A binder for this site on a UPF0175 family protein from Acidobacteriota has to cover greasy side chains while accommodating the carboxylates and exposed backbone that lie among them. Burying the former is favorable, whereas burying the latter costs hydration unless a polar partner is supplied.

Target sequence: MDTVNVALPSALLKAAKLEEKNLSQEAARLLALELYREDKVSLERAAELCQTALAAFMDFAAKHGVPPLRYSLEDLEEERRSTDRLQV

Starting minibinder, 90 residues: PSPRLRFQILLKKVRIILKIAIEDGDIESAARWLVRLAQEENLSVDEIRELAEERAKEIVEAGEPGAEEKAEKIKKSFETFEEMMRILNN

Folding the sequences together gives this model.
Amino acid sequence: MDTVNVALPSALLKAAKLEEKNLSQEAARLLALELYREDKVSLERAAELCQTALAAFMDFAAKHGVPPLRYSLEDLEEERRSTDRLQV
Amino acid sequence: PSPRLRFQILLKKVRIILKIAIEDGDIESAARWLVRLAQEENLSVDEIRELAEERAKEIVEAGEPGAEEKAEKIKKSFETFEEMMRILNN
């Protein structure tokens, strides 16, 4: 697995209430959640990127005020292109 | 939006929820998320049943590996959901 090291201001970690022992995992979950919130990745991809089980990531998202069961117009349009099931 | 379109939107959400049961083996979490979906979308138990049955049908008709086992997990998730709803409504 490829990883990178980053330097972060310690005040940021205190404000986020992140412990050093869990820093990498929690930071990955928070970043993945932001990518999902911004519609840059799907729910399942976000969970995969932070190596978190789907149910746990859904609980994490809900805990942070991000609904994990939203349905976007892009999702609808993609489904129309791949199937003929949708009628308007 | 048409009722057909709304059903497809809801089915997409149900597919995600039921992956919890199928992939993680976590029947209870899948059922809890079905309860939340029913509450957020104002769905009856019968409407959730229809969505769960359609998802099971999709899996069987697609010939997915382990389709019967996956369909059984869907059935267990719905039955657990149904019990949770009975408790909440009493």
């Amino acid at each position: 697995m490829d990883t990178v090291n980053v330097a972060l201001p310690s005040a940021l970690l205190k404000a986020a209430k992140l412990e050093e022992k869990n820093l990498s995992q929690e930071a990955a979950r928070l970043l993945a959640l932001e990518l999902y919130r911004e519609d840059k990745v799907s729910l399942e991809r976000a969970a995969e990127l932070c190596q978190t089980a789907l149910a746990a990531f859904m609980d994490f998202a809900a805990k942070h005020g991000v609904p994990p069961l939203r349905y976007s117009l892009e999702d609808l349009e993609e489904e129309r292109r791949s199937t003929d099931r949708l009628q308007v | 939006p048409s009722p057909r379109l709304r059903f497809q939107i809801l089915l997409k959400k149900v597919r995600i929820i039921l992956k919890i049961a199928i992939e993680d083996g976590d029947i209870e979490s899948a059922a809890r998320w079905l309860v939340r979906l029913a509450q957020e979308e104002n769905l009856s138990v019968d409407e959730i049943r229809e969505l769960a049955e359609e998802r099971a049908k999709e899996i069987v008709e697609a010939g997915e590996p382990g389709a019967e086992e996956k369909a059984e997990k869907i059935k267990k998730s719905f039955e657990t959901f149904e019990e949770m709803m009975r408790i909440l409504n009493n």

All structures and binding outcomes here are computed predictions, with nothing measured.

The binder initially presents helix 1 to the site, with W33 reaching in from helix 2. Each round mutates the template, the best design so far, and is compared with it. Mutations always refer to the binder.

## Round 1: L5M/Q8N/K12T

In helix 1, L5 grazes target L76, Q8 grazes target E79, and K12 rests against target D75. Logged L5M/Q8N/K12T: predicted affinity is about the same, and the template stays. None of the new side chains holds a lasting contact, suggesting that this end of the helix contributes little in the starting pose.

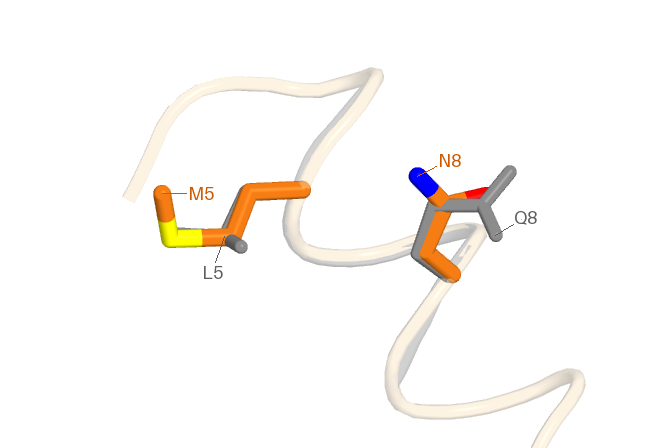
L5M and Q8N, with the old binder laid onto the new pose and no target residue near enough to draw; close-ups show old side chains gray, new ones orange and target residues blue. In every panel, a dashed line is a polar contact in that particular model; a bond that most other predictions lack is treated as absent in the text.

## Round 2: R15L/I16M/E58D

Binder I16 lies against target M58 and L69, while binder R15 and E58, the latter in helix 3, have no stable partners. The predicted change in binding is a decrease. The variant cannot be placed reliably. A long, flexible methionine may fit poorly at position 16, though the other mutations could contribute.

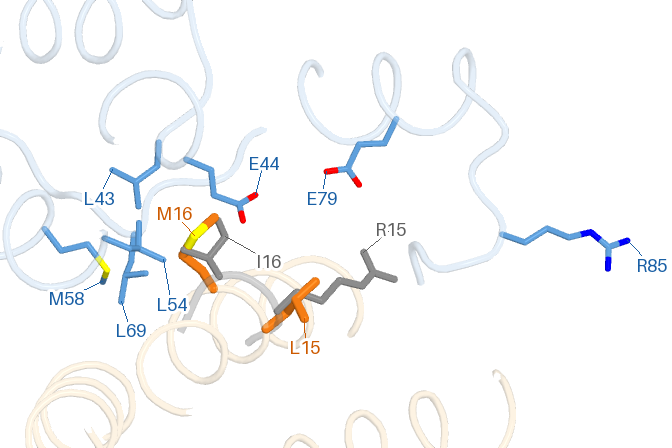
I16M and R15L, with target L43, E44, L54, M58 and L69.

## Round 3: I9L/R15Y/D24L

Along helix 1, I9 meets target Y71, R15 is free, and D24 brushes target A53, L54 and A55. I9L/R15Y/D24L is predicted to weaken binding. No dependable pose emerges. Leucine branches differently from isoleucine and, at position 24, cannot accept hydrogen bonds; either difference might matter.

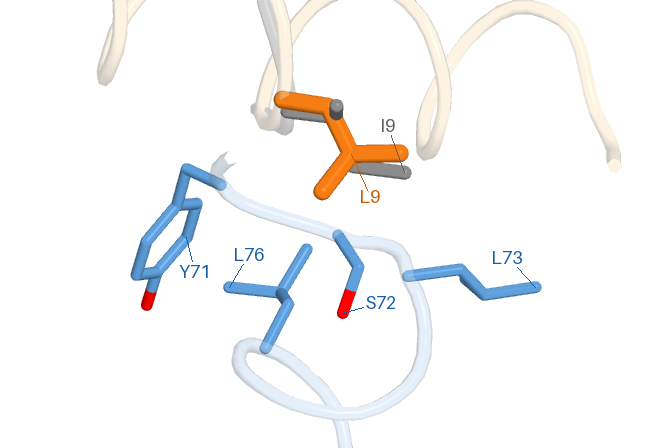
I9L, with target Y71, S72, L73 and L76.

## Round 4: R4Y/L5M/I20T

Binder R4 and L5 only skim target R85 and L76, respectively, while I20 sits against target A55 and M58. Once these mutations are made, the modelled interaction is severely undermined. The binding mode is uncertain. L5M also appeared in the neutral first round, so suspicion falls more on R4Y or on I20T, which brings a hydroxyl to a nonpolar patch.

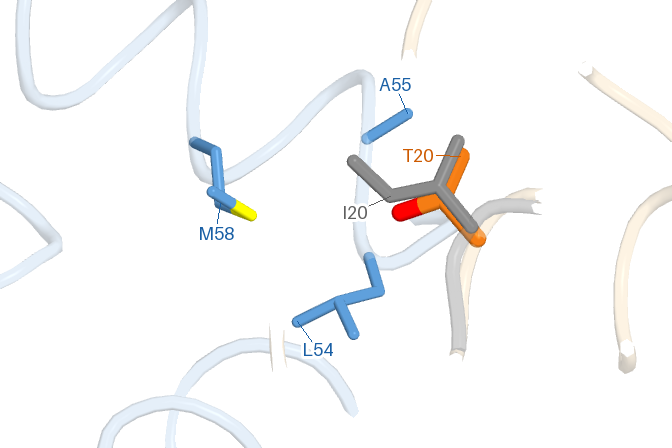
I20T laid onto the earlier pose, with target L54, A55 and M58.

## Round 5: K13E/K19R/S29Q

Binder K13 leans on target L69 and hydrogen-bonds to its backbone, K19 forms a salt bridge with target E44, and S29 in helix 2 grazes target A55. Logged K13E/K19R/S29Q: predicted affinity is much worse. No pose can be trusted. Glutamate cannot donate a hydrogen bond to a backbone carbonyl, which is one plausible cause.

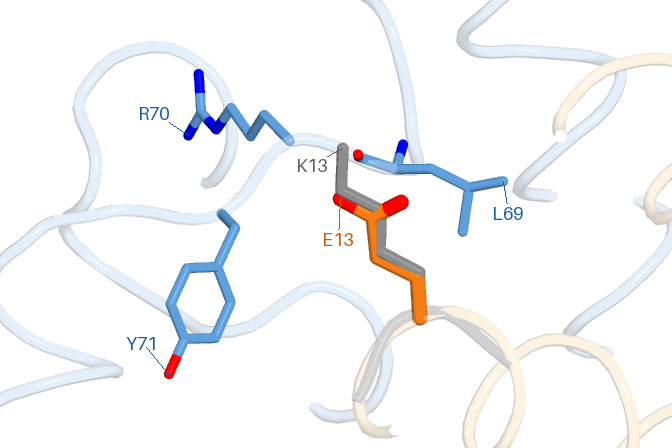
K13E laid onto the earlier pose, with target L69, R70 and Y71.

## Round 6: K13N/I20V/D24E

These helix 1 mutations replace K13 at target L69, I20 at target A55 and M58, and D24 at the fringe of target A53 to A55. The computed change in binding is an increase, and this variant becomes the template.

N13 keeps the L69 contact without the hydrogen bond, and V20 now covers target L54 and A55. E24 lies along target A53 and L54 and hydrogen-bonds to the backbone of L54 and A55. Its extra methylene probably lets the carboxylate reach backbone NH groups, although no mutation is tested alone.

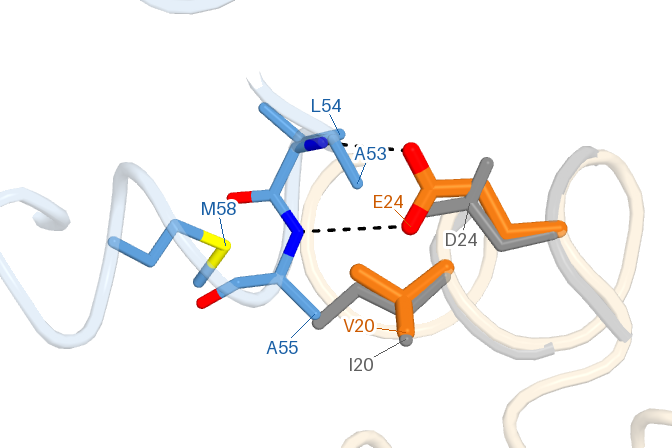
I20V and D24E, the old binder laid onto the new pose, with target A53, L54, A55 and M58.

## Round 7: K19H/V20I/W33H

Binder K19 pairs with target E44, and V20 covers target L54 and A55. W33 spans target M58, A62, P68 and L69 and hydrogen-bonds to D59. K19H/V20I/W33H is predicted to weaken binding sharply. The complex is poorly defined. Histidine likely supplies neither lysine's reach and dependable charge nor tryptophan's broad surface.

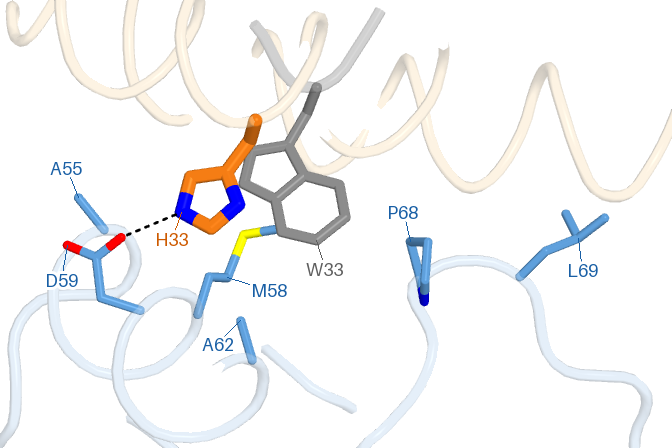
W33H, with target A55, M58, D59, A62, P68 and L69.

## Round 8: E24L/S29N/R32E

Binder E24 holds the target backbone at L54 and A55. In helix 2, S29 brushes target A55 and R32 forms a salt bridge with target D59. With these mutations, the predicted interaction is badly undermined. No convincing placement is found. Leucine cannot keep the backbone hydrogen bonds, and E32 would face a like charge, so both are plausible liabilities.

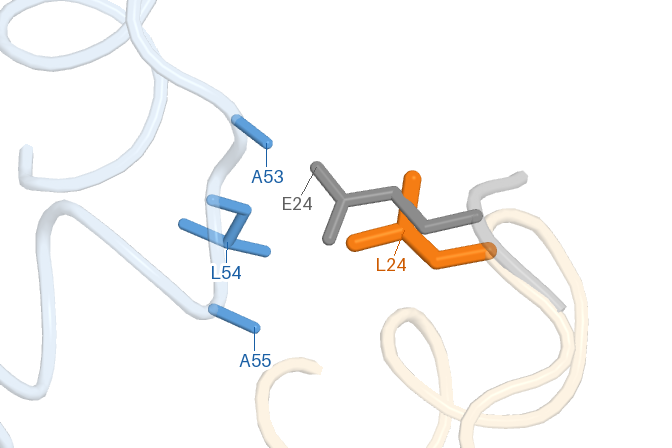
E24L, with target A53, L54 and A55.

## Round 9: N13Y/I17L/E41R

Binder N13 and I17 both touch target L69, while E41 in helix 2 has no regular partner. Logged N13Y/I17L/E41R: predicted affinity falls steeply. The pose is unresolved. A bulky ring at position 13 may crowd the target loop, but its effect cannot be separated from the others.

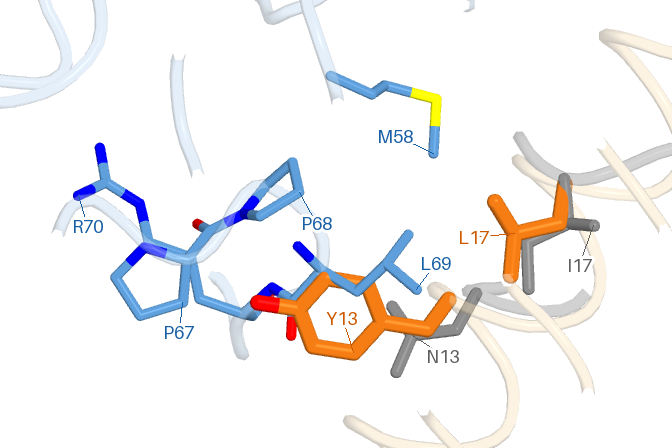
N13Y and I17L laid onto the earlier pose, with target M58, P67, P68, L69 and R70.

## Round 10: E24R/R32Q/E41P

Binder E24 bonds to the target backbone, R32 pairs with target D59, and E41 is unengaged. The expected change in binding is a large decrease. The variant has no credible pose. Arginine offers donors where an acceptor seems needed, glutamine gives up the salt bridge, and proline may distort helix 2.

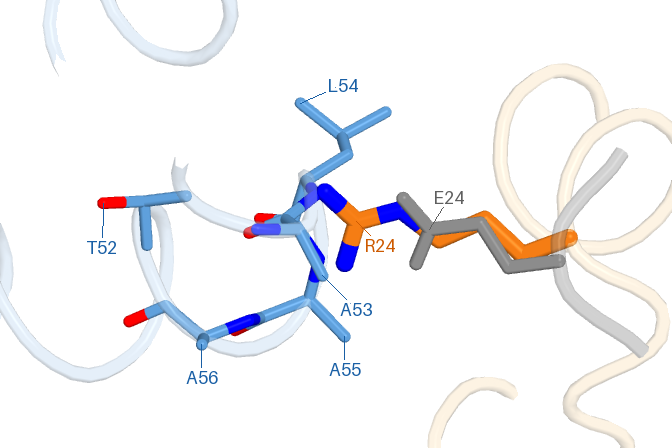
E24R laid onto the earlier pose, with target T52, A53, L54, A55 and A56.

## Round 11: I16T/R36E/E41Q

Binder I16 contacts target M58 and L69. In helix 2, R36 forms a salt bridge with target D59 and E41 remains free. I16T/R36E/E41Q is predicted to strengthen binding and is carried forward as the template.

T16 hydrogen-bonds to target E44, Q41 settles against target Y71, and E36 has no lasting contact. The pose shifts: binder L5 gains target L73, I9 gains L76, and N13 bonds to the R70 backbone. Binder L5 leaves target E79, I9 leaves D75, and K12 loses a salt bridge to D75. The benefit may come from this reseating as a whole.

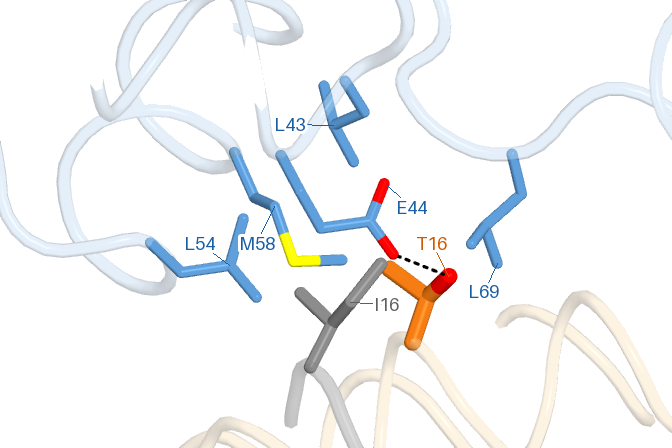
I16T, with target L43, E44, L54, M58 and L69.

## Round 12: L5F/I9M/K12R

Binder L5 touches target L73, I9 nestles among target Y71, L73 and L76, and K12 runs along target D75, L76 and E79. After these mutations, the modelled interaction is undermined.

F5 moves to target L76, M9 disengages, and R12 merely grazes target Y71. Binder W33 gains a hydrogen bond to target D59, but N13 and T16 lose theirs. The larger side chains probably disturb the seating of helix 1.

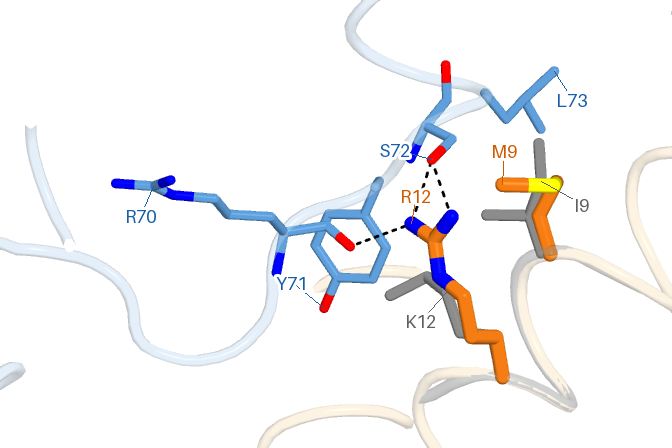
I9M and K12R, the old binder laid onto the new pose, with target R70, Y71, S72 and L73.

## Round 13: I9R/K12L/E40I

Binder I9 and K12 flank target L76, and E40 in helix 2 skims target Y71. Logged I9R/K12L/E40I: predicted affinity is far lower.

In a different pose, R9 and L12 have no stable contacts, while I40 meets target Y71 and L76 and its backbone bonds to target R80. A charge at the hydrophobic cluster and a leucine beside the acids are likely mismatches.

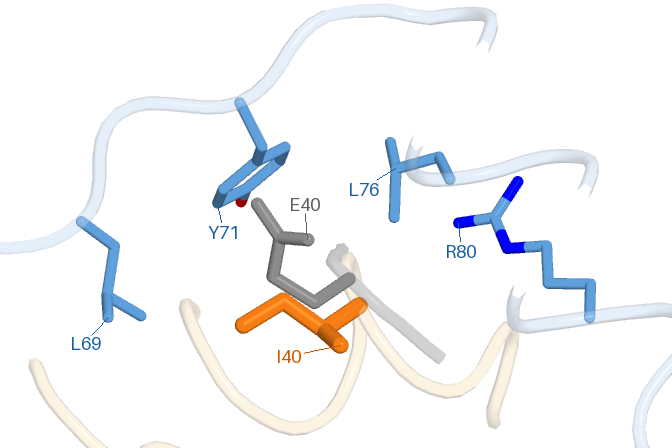
E40I, the old binder laid onto the new pose, with target L69, Y71, L76 and R80.

## Round 14: I9P/K12E/S29N

Binder I9 fills the target's Y71, L73 and L76 cluster, K12 lies by target D75 and E79, and S29 brushes target A55. The predicted change in binding is a steep decrease.

P9 retains target Y71 and L76, and N29 rests on A55, but E12 disengages. Binder L5 loses target L73, and L37 loses Y71. Proline may bend helix 1, while the target's acids probably repel E12.

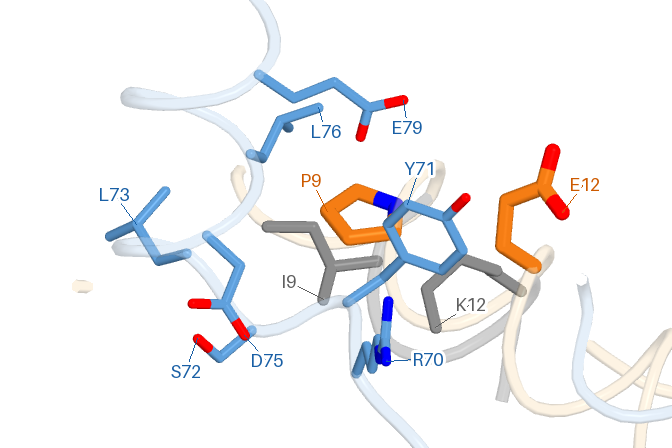
I9P and K12E, with target R70, Y71, S72, L73, D75, L76 and E79.

## Round 15: P1M/L5E/E36R

Binder P1, in the terminal loop, and E36 have no stable partners, while L5 touches target L73. P1M/L5E/E36R is predicted to strengthen binding, giving a new template.

M1 and E5 both lie against target L73, and binder W33 regains its hydrogen bond to target D59. The restored R36 makes no lasting contact. Methionine plausibly extends the nonpolar cover, and removing an acid from helix 2 may ease repulsion from D59.

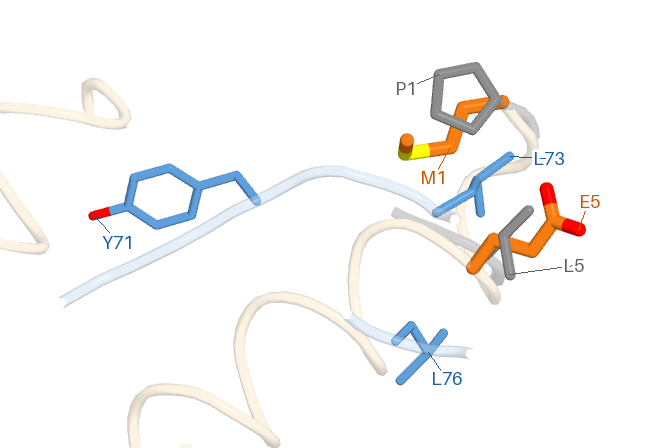
L5E and P1M, with target Y71, L73 and L76.

## Round 16: V20I/E24R/W33Y

Binder V20 covers target L54 and A55, E24 bonds to their backbone, and W33 spans target M58 to L69. Once these mutations are made, the predicted interaction is greatly undermined. The placement is unreliable. Arginine again removes the acceptor, and tyrosine may not reproduce the indole's fit.

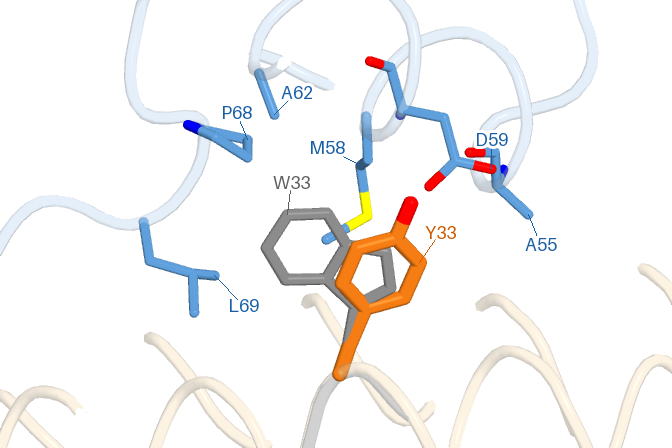
W33Y laid onto the earlier pose, with target A55, M58, D59, A62, P68 and L69.

## Round 17: K12G/K19E/D26L

Binder K12 bonds to the target R70 backbone and lies along D75, L76 and E79. K19 pairs with target E44, and D26, in a loop, grazes target A55. Logged K12G/K19E/D26L: predicted affinity is much worse. No pose is well supported. Glycine removes the side chain and may loosen the helix, while E19 would confront target E44.

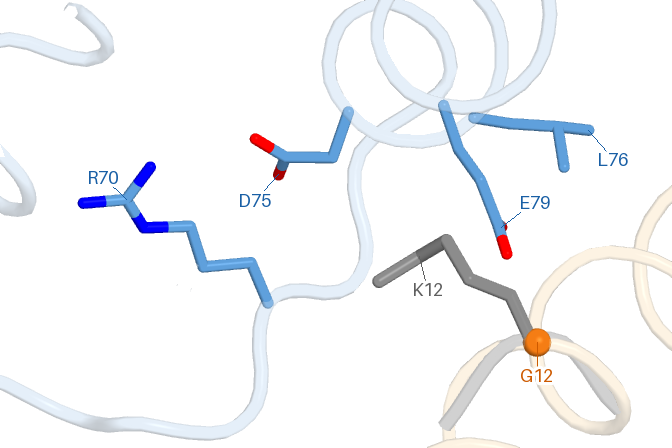
K12G laid onto the earlier pose, with target R70, D75, L76 and E79.

## What the target favors

The best design comes from round 15 and carries P1M/L5E/K13N/I16T/I20V/D24E/E41Q. It is predicted to bind far better than the start, with a confidently modelled interface.

Final sequence: MSPRERFQILLKNVRTILKVAIEEGDIESAARWLVRLAQEQNLSVDEIRELAEERAKEIVEAGEPGAEEKAEKIKKSFETFEEMMRILNN

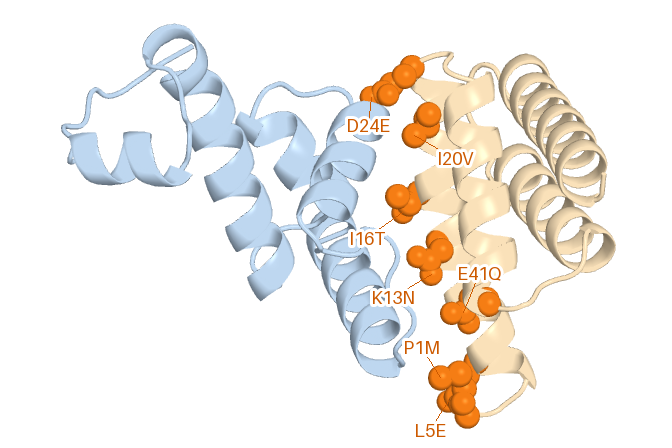
The final complex, with the target pale blue, the binder pale orange and side chains that differ from the start as orange spheres.

Because mutations came in groups, individual preferences are inferences. The predictions favor shape-matched nonpolar side chains on the binder: I9 at target Y71, L73 and L76, V20 at L54 and A55, I17 and L37 at L69, and W33 across M58, A62, P68 and L69. Binder M1 and E5 cover target L73, while E40 and Q41 adjoin Y71.

They also favor specific polar partners. Binder E24 accepts hydrogen bonds from the target backbone at L54 and A55, while K12 and N13 bond to the backbone of R70. A small hydroxyl side chain at binder position 16 and a lysine at 19 engage target E44, and binder R15 pairs with target E79.

Changes to avoid, judging by the predictions, include acids at binder positions 12, 13, 19 and 32, leucine or arginine at 24, smaller rings at 33, and prolines within the helices. Every replacement of I9, even a conservative one, belongs to a variant predicted to bind less well.